The target is an ArsR family transcriptional regulator from a Candidatus Woesearchaeota archaeon.

Target sequence: MINMNFHDEKTLFRTLFGDTPKIRVLEYLLEGRELDHSIGDIAEGAGINRVTLFRMWNEMGKAQIITHTRDIGNAKLYKLNVNNSYVKILVDLFDRIINVDFQEEKLKKKVLVQ

Starting minibinder sequence: QTVEEILERMLEMYEAYRKAYREGYQSGDPNTEEFREFFKEFRSEIKQFRSEIRKLIRQRLLEEEEEEEQ

Co-folded model of the target and the binder:
């Protein structure tokens, strides 16, 4: 629930594509692509409010980025649509970016001054 | 403990997480409470490792700068 101790450092993924609500949601879904999630879980995990998530949800569904999996009571569960060919490319890109992100931490040069 | 050692541990943890899901998928539905909690813990630890690594890199750069000035 609370994630204060980590300062939520910007990842390379968010640096490259922008640290926006949509990118935070994509990052969450990519990290947990094997699971389905409720809207509440996604909003909490991505660190955004539910209203913001609802605004993007129809667009993401129309783009076939997400898919509905099942209902548990009143909650609808969704996951990243890993059978979509564009999503497969995104997954591969994300995993490669993770490796680059770690290598950039190792390169620690003053040239990276902000 | 070096930055390189911590980075290797982070990559090993990421791969262990992926392996656990691959093995869980072969044995049934991965959507279990156990795997959900593991996912949450994994995310929390990766964020913590990233923060720790950035602190160590900053400290190492400062130490190198001080040695050059001496």

Nothing here was measured: every structure and every effect on binding is a prediction.

The first design combined L7->F and E65->K. In the binder's first helix, L7 lay against the target's F102, E105 and K106, while E65, in the second helix, had no lasting contact. The pair gave a predicted loss, and the binder could not be placed reliably on the target. A rigid phenyl ring may have been too bulky at position 7, although the charge reversal at 65 could also have contributed.

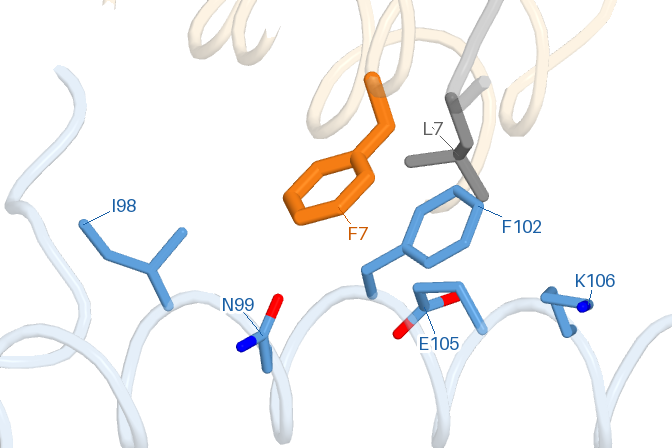
L7->F near the target's F102, E105 and K106, with the old side chain in gray, the new one in orange and target residues in blue. These views use one predicted model apiece and draw its polar contacts as dashes; a bond that most other predictions lack is treated as absent in the text.

F39->L altered a second-helix residue nestled among the target's Y28, E31, G32, L35 and H37. A predicted loss followed. The binding mode became uncertain, suggesting that leucine, though hydrophobic, could not replace a flat ring lying over the surface that a glycine leaves open.

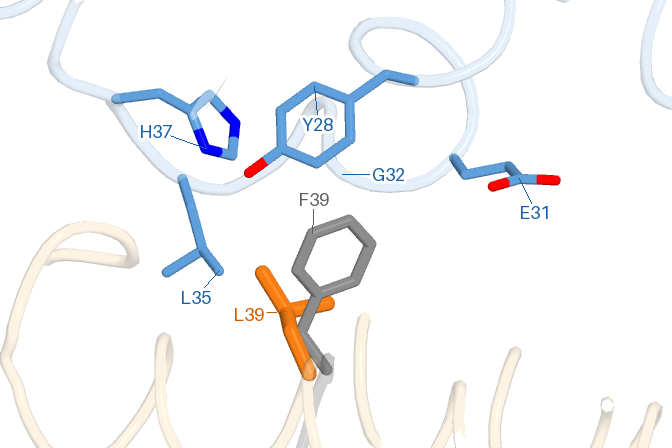
F39->L among the target's Y28, E31, G32, L35 and H37, with the variant superimposed on the earlier design's pose.

Next came K47->I, at a second-helix lysine that only grazed the target's D8. This produced a predicted loss, with no dependable binding geometry. So faint a contact explains little, but a positive charge may have suited this acidic neighbour better than a branched hydrocarbon.

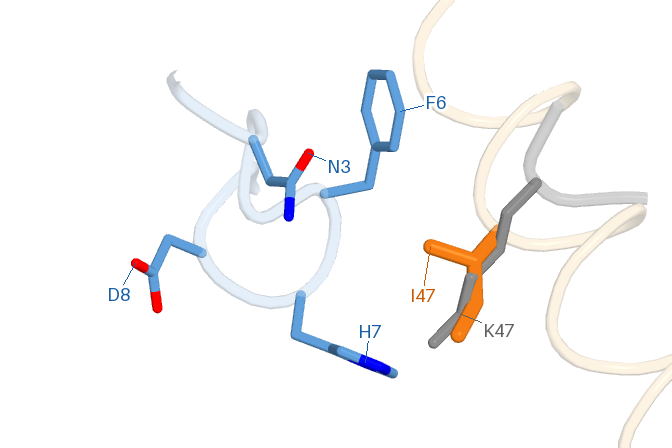
K47->I near the target's F6, H7 and D8.

R18->Q, Y21->F and F39->I were made together. In the first helix, R18 formed a salt bridge with the target's E34 close to the like-charged R33, and Y21 rested on E34 and L35. F39 occupied its site beside the target's G32. The result was a predicted loss, and the arrangement of the complex was left in doubt. Removing the ring at 39 was a plausible cause, given the leucine result, but the other mutations were not tested separately.

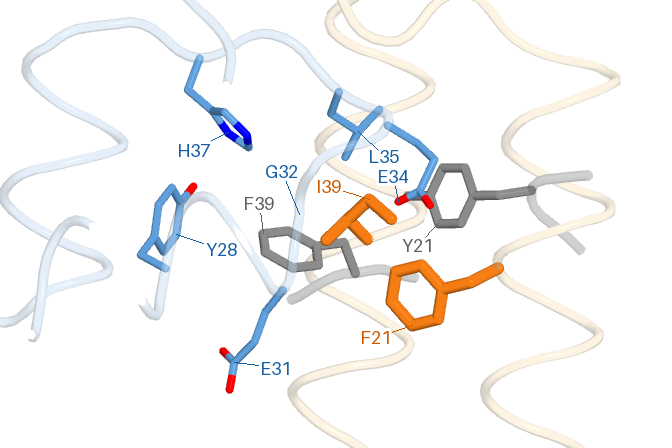
F39->I and Y21->F near the target's Y28, G32, E34 and L35, with the variant superimposed on the earlier design's pose.

Another design paired R18->K, at the arginine bridging to the target's E34, with R60->E, at a second-helix position without a regular partner. It registered a predicted loss, and no trustworthy complex emerged. Lysine kept the charge at 18 but may have lacked arginine's reach. Alternatively, the new acid at 60 may have disturbed the binder's own helix.

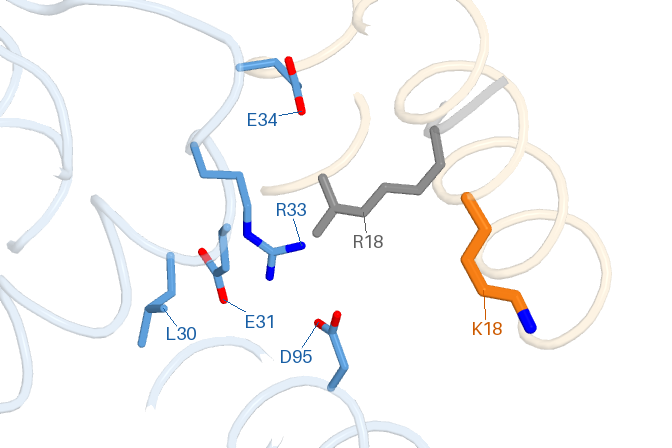
R18->K near the target's E31, R33 and E34.

R36->K and R54->K exchanged arginines in the second helix. R36 engaged the target's D36 through a salt bridge and a backbone hydrogen bond, near the target's R70. R54 formed salt bridges with the target's E9 and E105 and a hydrogen bond to the K10 backbone. Together the mutations brought a predicted loss, with the binder's placement unresolved. Charge alone apparently did not suffice at one or both sites, perhaps because arginine's broad guanidinium group can hold several partners at once.

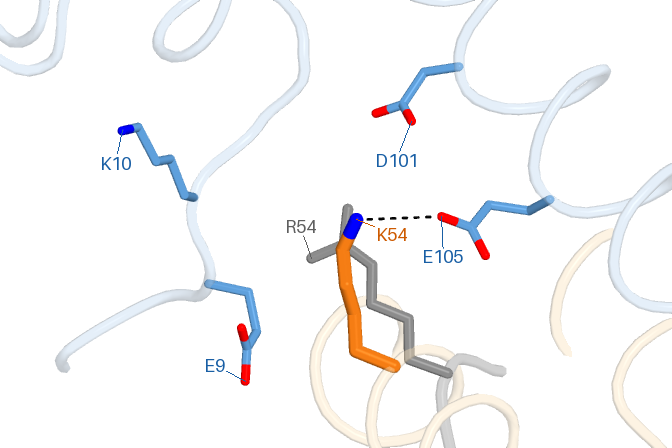
R54->K near the target's E9, K10, D101 and E105.

E64->K reversed a charge near the end of the second helix, where the glutamate had no consistent contact with the target. This was a predicted gain, and the design became the best so far. K64 merely brushed the target's V111, L112 and Q114. Elsewhere, the binder's F35 met the target's L35, while Y17 lost a hydrogen bond to the target's E31 backbone and Y21 left L35. These contacts did not clearly explain the gain. Interrupting a run of glutamates may have eased repulsion within the binder.

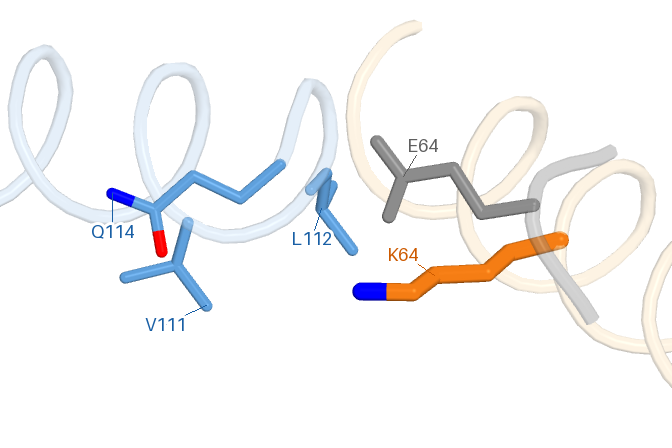
E64->K near the target's V111, L112 and Q114, with the old binder superimposed on the new pose.

With K64 carried forward, R43->F and K47->Y put aromatic rings on the second helix. R43 had lain against the target's Y28, formed a salt bridge with E31 and donated a hydrogen bond to the G45 backbone. K47 had skimmed the target's H7, D8 and G45. The predicted loss was large, and no credible bound position was found. Phenylalanine could make neither of R43's polar bonds, and both mutations removed positive charge near target acids, which probably cost more than the rings could return.

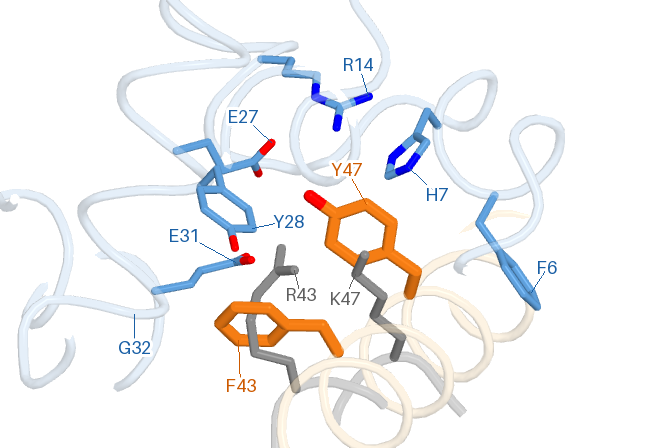
R43->F and K47->Y near the target's F6, H7, Y28 and E31.

L7->V, L11->Q and R22->K all fell in the first helix. L7 touched the target's F102, E105 and K106, L11 also leaned on F102, and R22 had no steady partner. The combination earned a predicted gain and replaced the best design so far. V7 stayed against F102 and K106, Q11 still reached F102, and K22 remained free. The binder's Y17 recovered its hydrogen bond and P30 met the target's E34, although R18 lost its salt bridge. Smaller or more polar side chains may have let the helix settle better around F102, consistent with the earlier loss involving F7, but no single mutation could be credited.

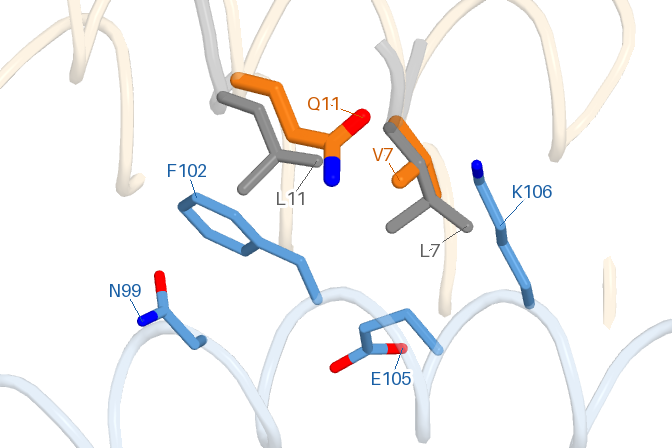
L7->V and L11->Q near the target's F102, E105 and K106.

On that background came Y21->M and I57->L. Y21 now rested only on the target's E34, and I57, in the second helix, lay against K108 and L112. A large predicted gain made this the best design so far. M21 reached both E34 and L35, while L57 kept the same partners as isoleucine. R18 regained its salt bridge, lay along the target's R33 and bonded to the E31 backbone, whereas the binder's R58 lost a salt bridge with E9. Flexible methionine may have fitted the E34–L35 loop better, and leucine generally favors helices more than isoleucine does. Either or both could have been responsible.

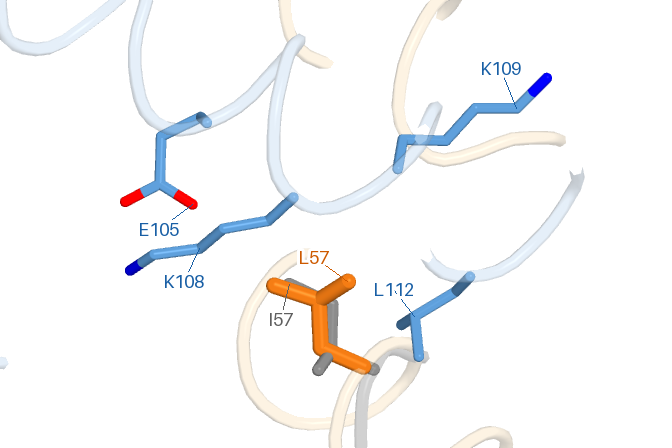
I57->L near the target's E105, K108, K109 and L112.

E4->D shortened a first-helix acid that formed a salt bridge with the target's K109. Predicted binding was essentially unchanged, so the mutation was not kept. D4 preserved the bridge, and new contacts from the binder's I53, L57 and R58 brought no net benefit. The flexible lysine could presumably accommodate either acid.

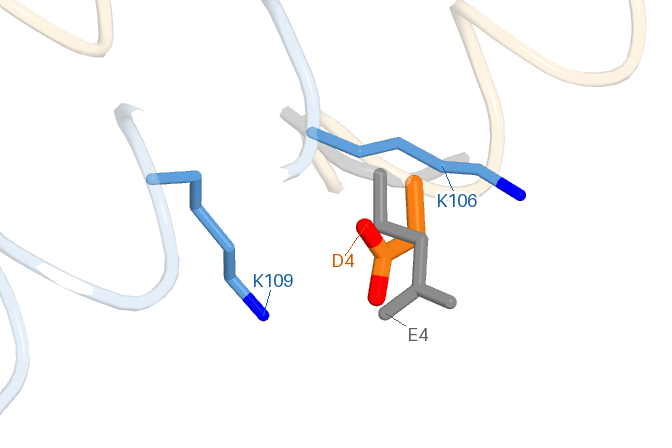
E4->D near the target's K106 and K109.

F39->H placed a different ring among the target's Y28, E31, G32, L35 and H37, where the phenylalanine still sat. It caused a large predicted loss. H39 held on to L35 alone, and the binder's K47 lost touch with the target's D8. A smaller, polar ring seemed unable to cover this site.

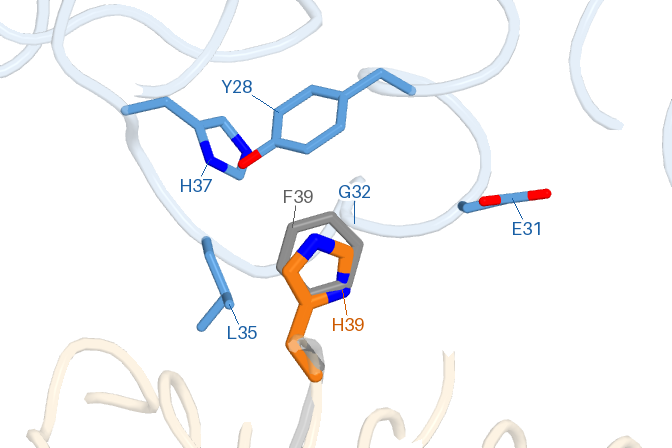
F39->H among the target's Y28, E31, G32, L35 and H37.

The same F39->H mutation was then combined with R58->A, at a second-helix arginine with no persistent contact in the best design so far. Again the predicted loss was large. H39 touched the target's Y28, G32 and L35, and A58 stayed unengaged. The binder's R50 parted from T11, and R54 lost its bonds to K10 and E105. Histidine alone had done similar damage, so it was the likelier cause.

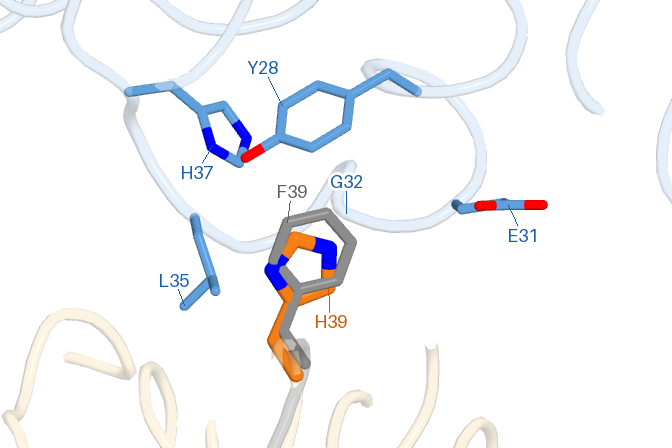
F39->H, from the design also carrying R58->A, beside the target's Y28, G32 and L35.

Q11->E and K22->H changed first-helix residues that, respectively, leaned on the target's F102 and lightly touched E34. There was no appreciable predicted gain or loss, and neither mutation was retained. E11 stayed on F102 and added a salt bridge with K106, while H22 remained marginal. An exposed ion pair often yields little, because both partners must give up some of their water.

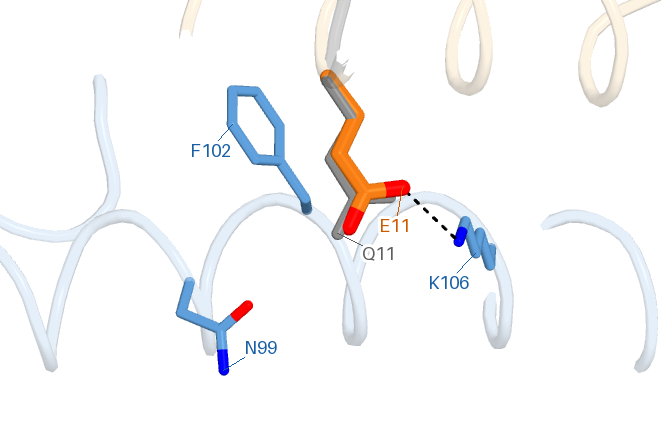
Q11->E near the target's N99, F102 and K106.

E4->D returned alongside R36->V, changing the acid paired with the target's K109 and the arginine bound to the target's D36. This design showed a predicted loss. D4 kept its bridge, but V36 only grazed the target's L35, and R18 lost its hydrogen bond to the E31 backbone. Since D4 alone had been neutral, the loss probably came from giving up the arginine's hold on D36.

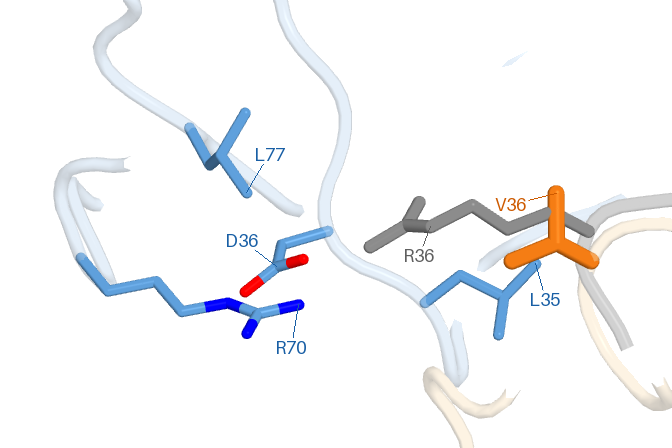
R36->V near the target's L35, D36 and R70.

R18->F and F39->W were tried together. R18 had engaged the target's E31, R33 and E34, and F39 had filled the neighbouring site around G32. The outcome was a large predicted loss. W39 kept all the phenylalanine's partners and added a hydrogen bond to the E31 backbone, but F18 made only glancing contact with R33 and D95. The binder's N31, F35 and R36 gained contacts, while M21 and K47 lost theirs with L35 and D8. Losing R18's polar bonds was a plausible cause, though the larger tryptophan may also have shifted the fit.

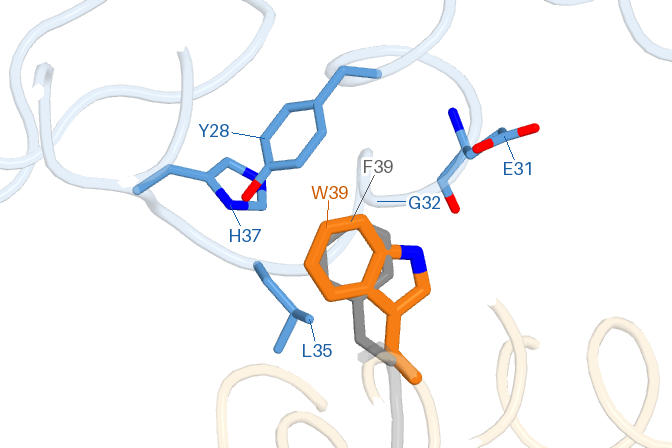
F39->W among the target's Y28, E31, G32, L35 and H37.

E4->D, Y17->F and F39->H made up a further design. E4 paired with the target's K109, Y17 in the first helix hydrogen-bonded to the E31 backbone, and F39 lay in its usual site. They amounted to a predicted loss. D4 kept its bridge, and F17 touched E31 without the hydrogen bond. H39 lay against Y28 and bonded to E31 but missed G32, L35 and H37. The binder's Y25, T32 and I53 gained contacts as P30, N31 and K47 lost some. Histidine's poor coverage probably mattered again, with the rearrangement perhaps softening the loss.

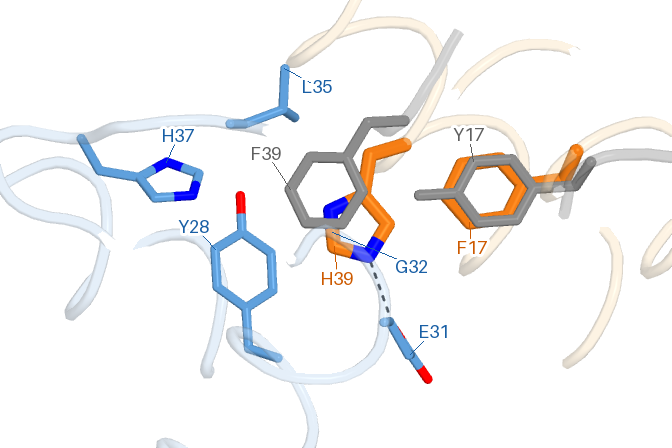
F39->H and Y17->F near the target's Y28, E31 and G32.

The best design overall carried L7->V, L11->Q, Y21->M, R22->K, I57->L and E64->K. It showed a large predicted gain over the start, with a confidently modelled interface.

Final sequence: QTVEEIVERMQEMYEAYRKAMKEGYQSGDPNTEEFREFFKEFRSEIKQFRSEIRKLLRQRLLEKEEEEEQ

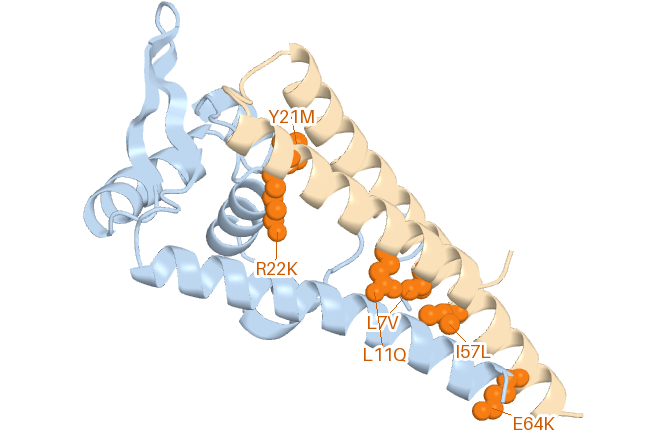
The final complex, with the target in pale blue, the binder in pale orange and the side chains that differ from the start as orange spheres.

Against this target, the predictions favored phenylalanine at binder position 39, covering the target's Y28, E31, G32, L35 and H37. Leucine and histidine each gave a loss on their own, and isoleucine and tryptophan appeared only in losing combinations. Around it, the predictions favored keeping arginines that engaged both target acids and backbone: R18 with E34, R36 with the target's D36, R43 with E31, and R54 with E9 and E105. That evidence came from combined mutations, in which even lysine did not appear to substitute at the positions where it was tried. Lysine was preferred to isoleucine at 47, near the target's D8.

The modelled interface also favored moderate side chains, with V7 and Q11 on the target's F102, M21 on E34 and L35, and L57 on K108 and L112, though these arrived in groups. Either acid served at position 4 opposite the target's K109, and lysine outdid glutamate at 64. What the predictions discouraged was replacing the phenyl ring at 39 or trading the interface's positive side chains for hydrophobic ones.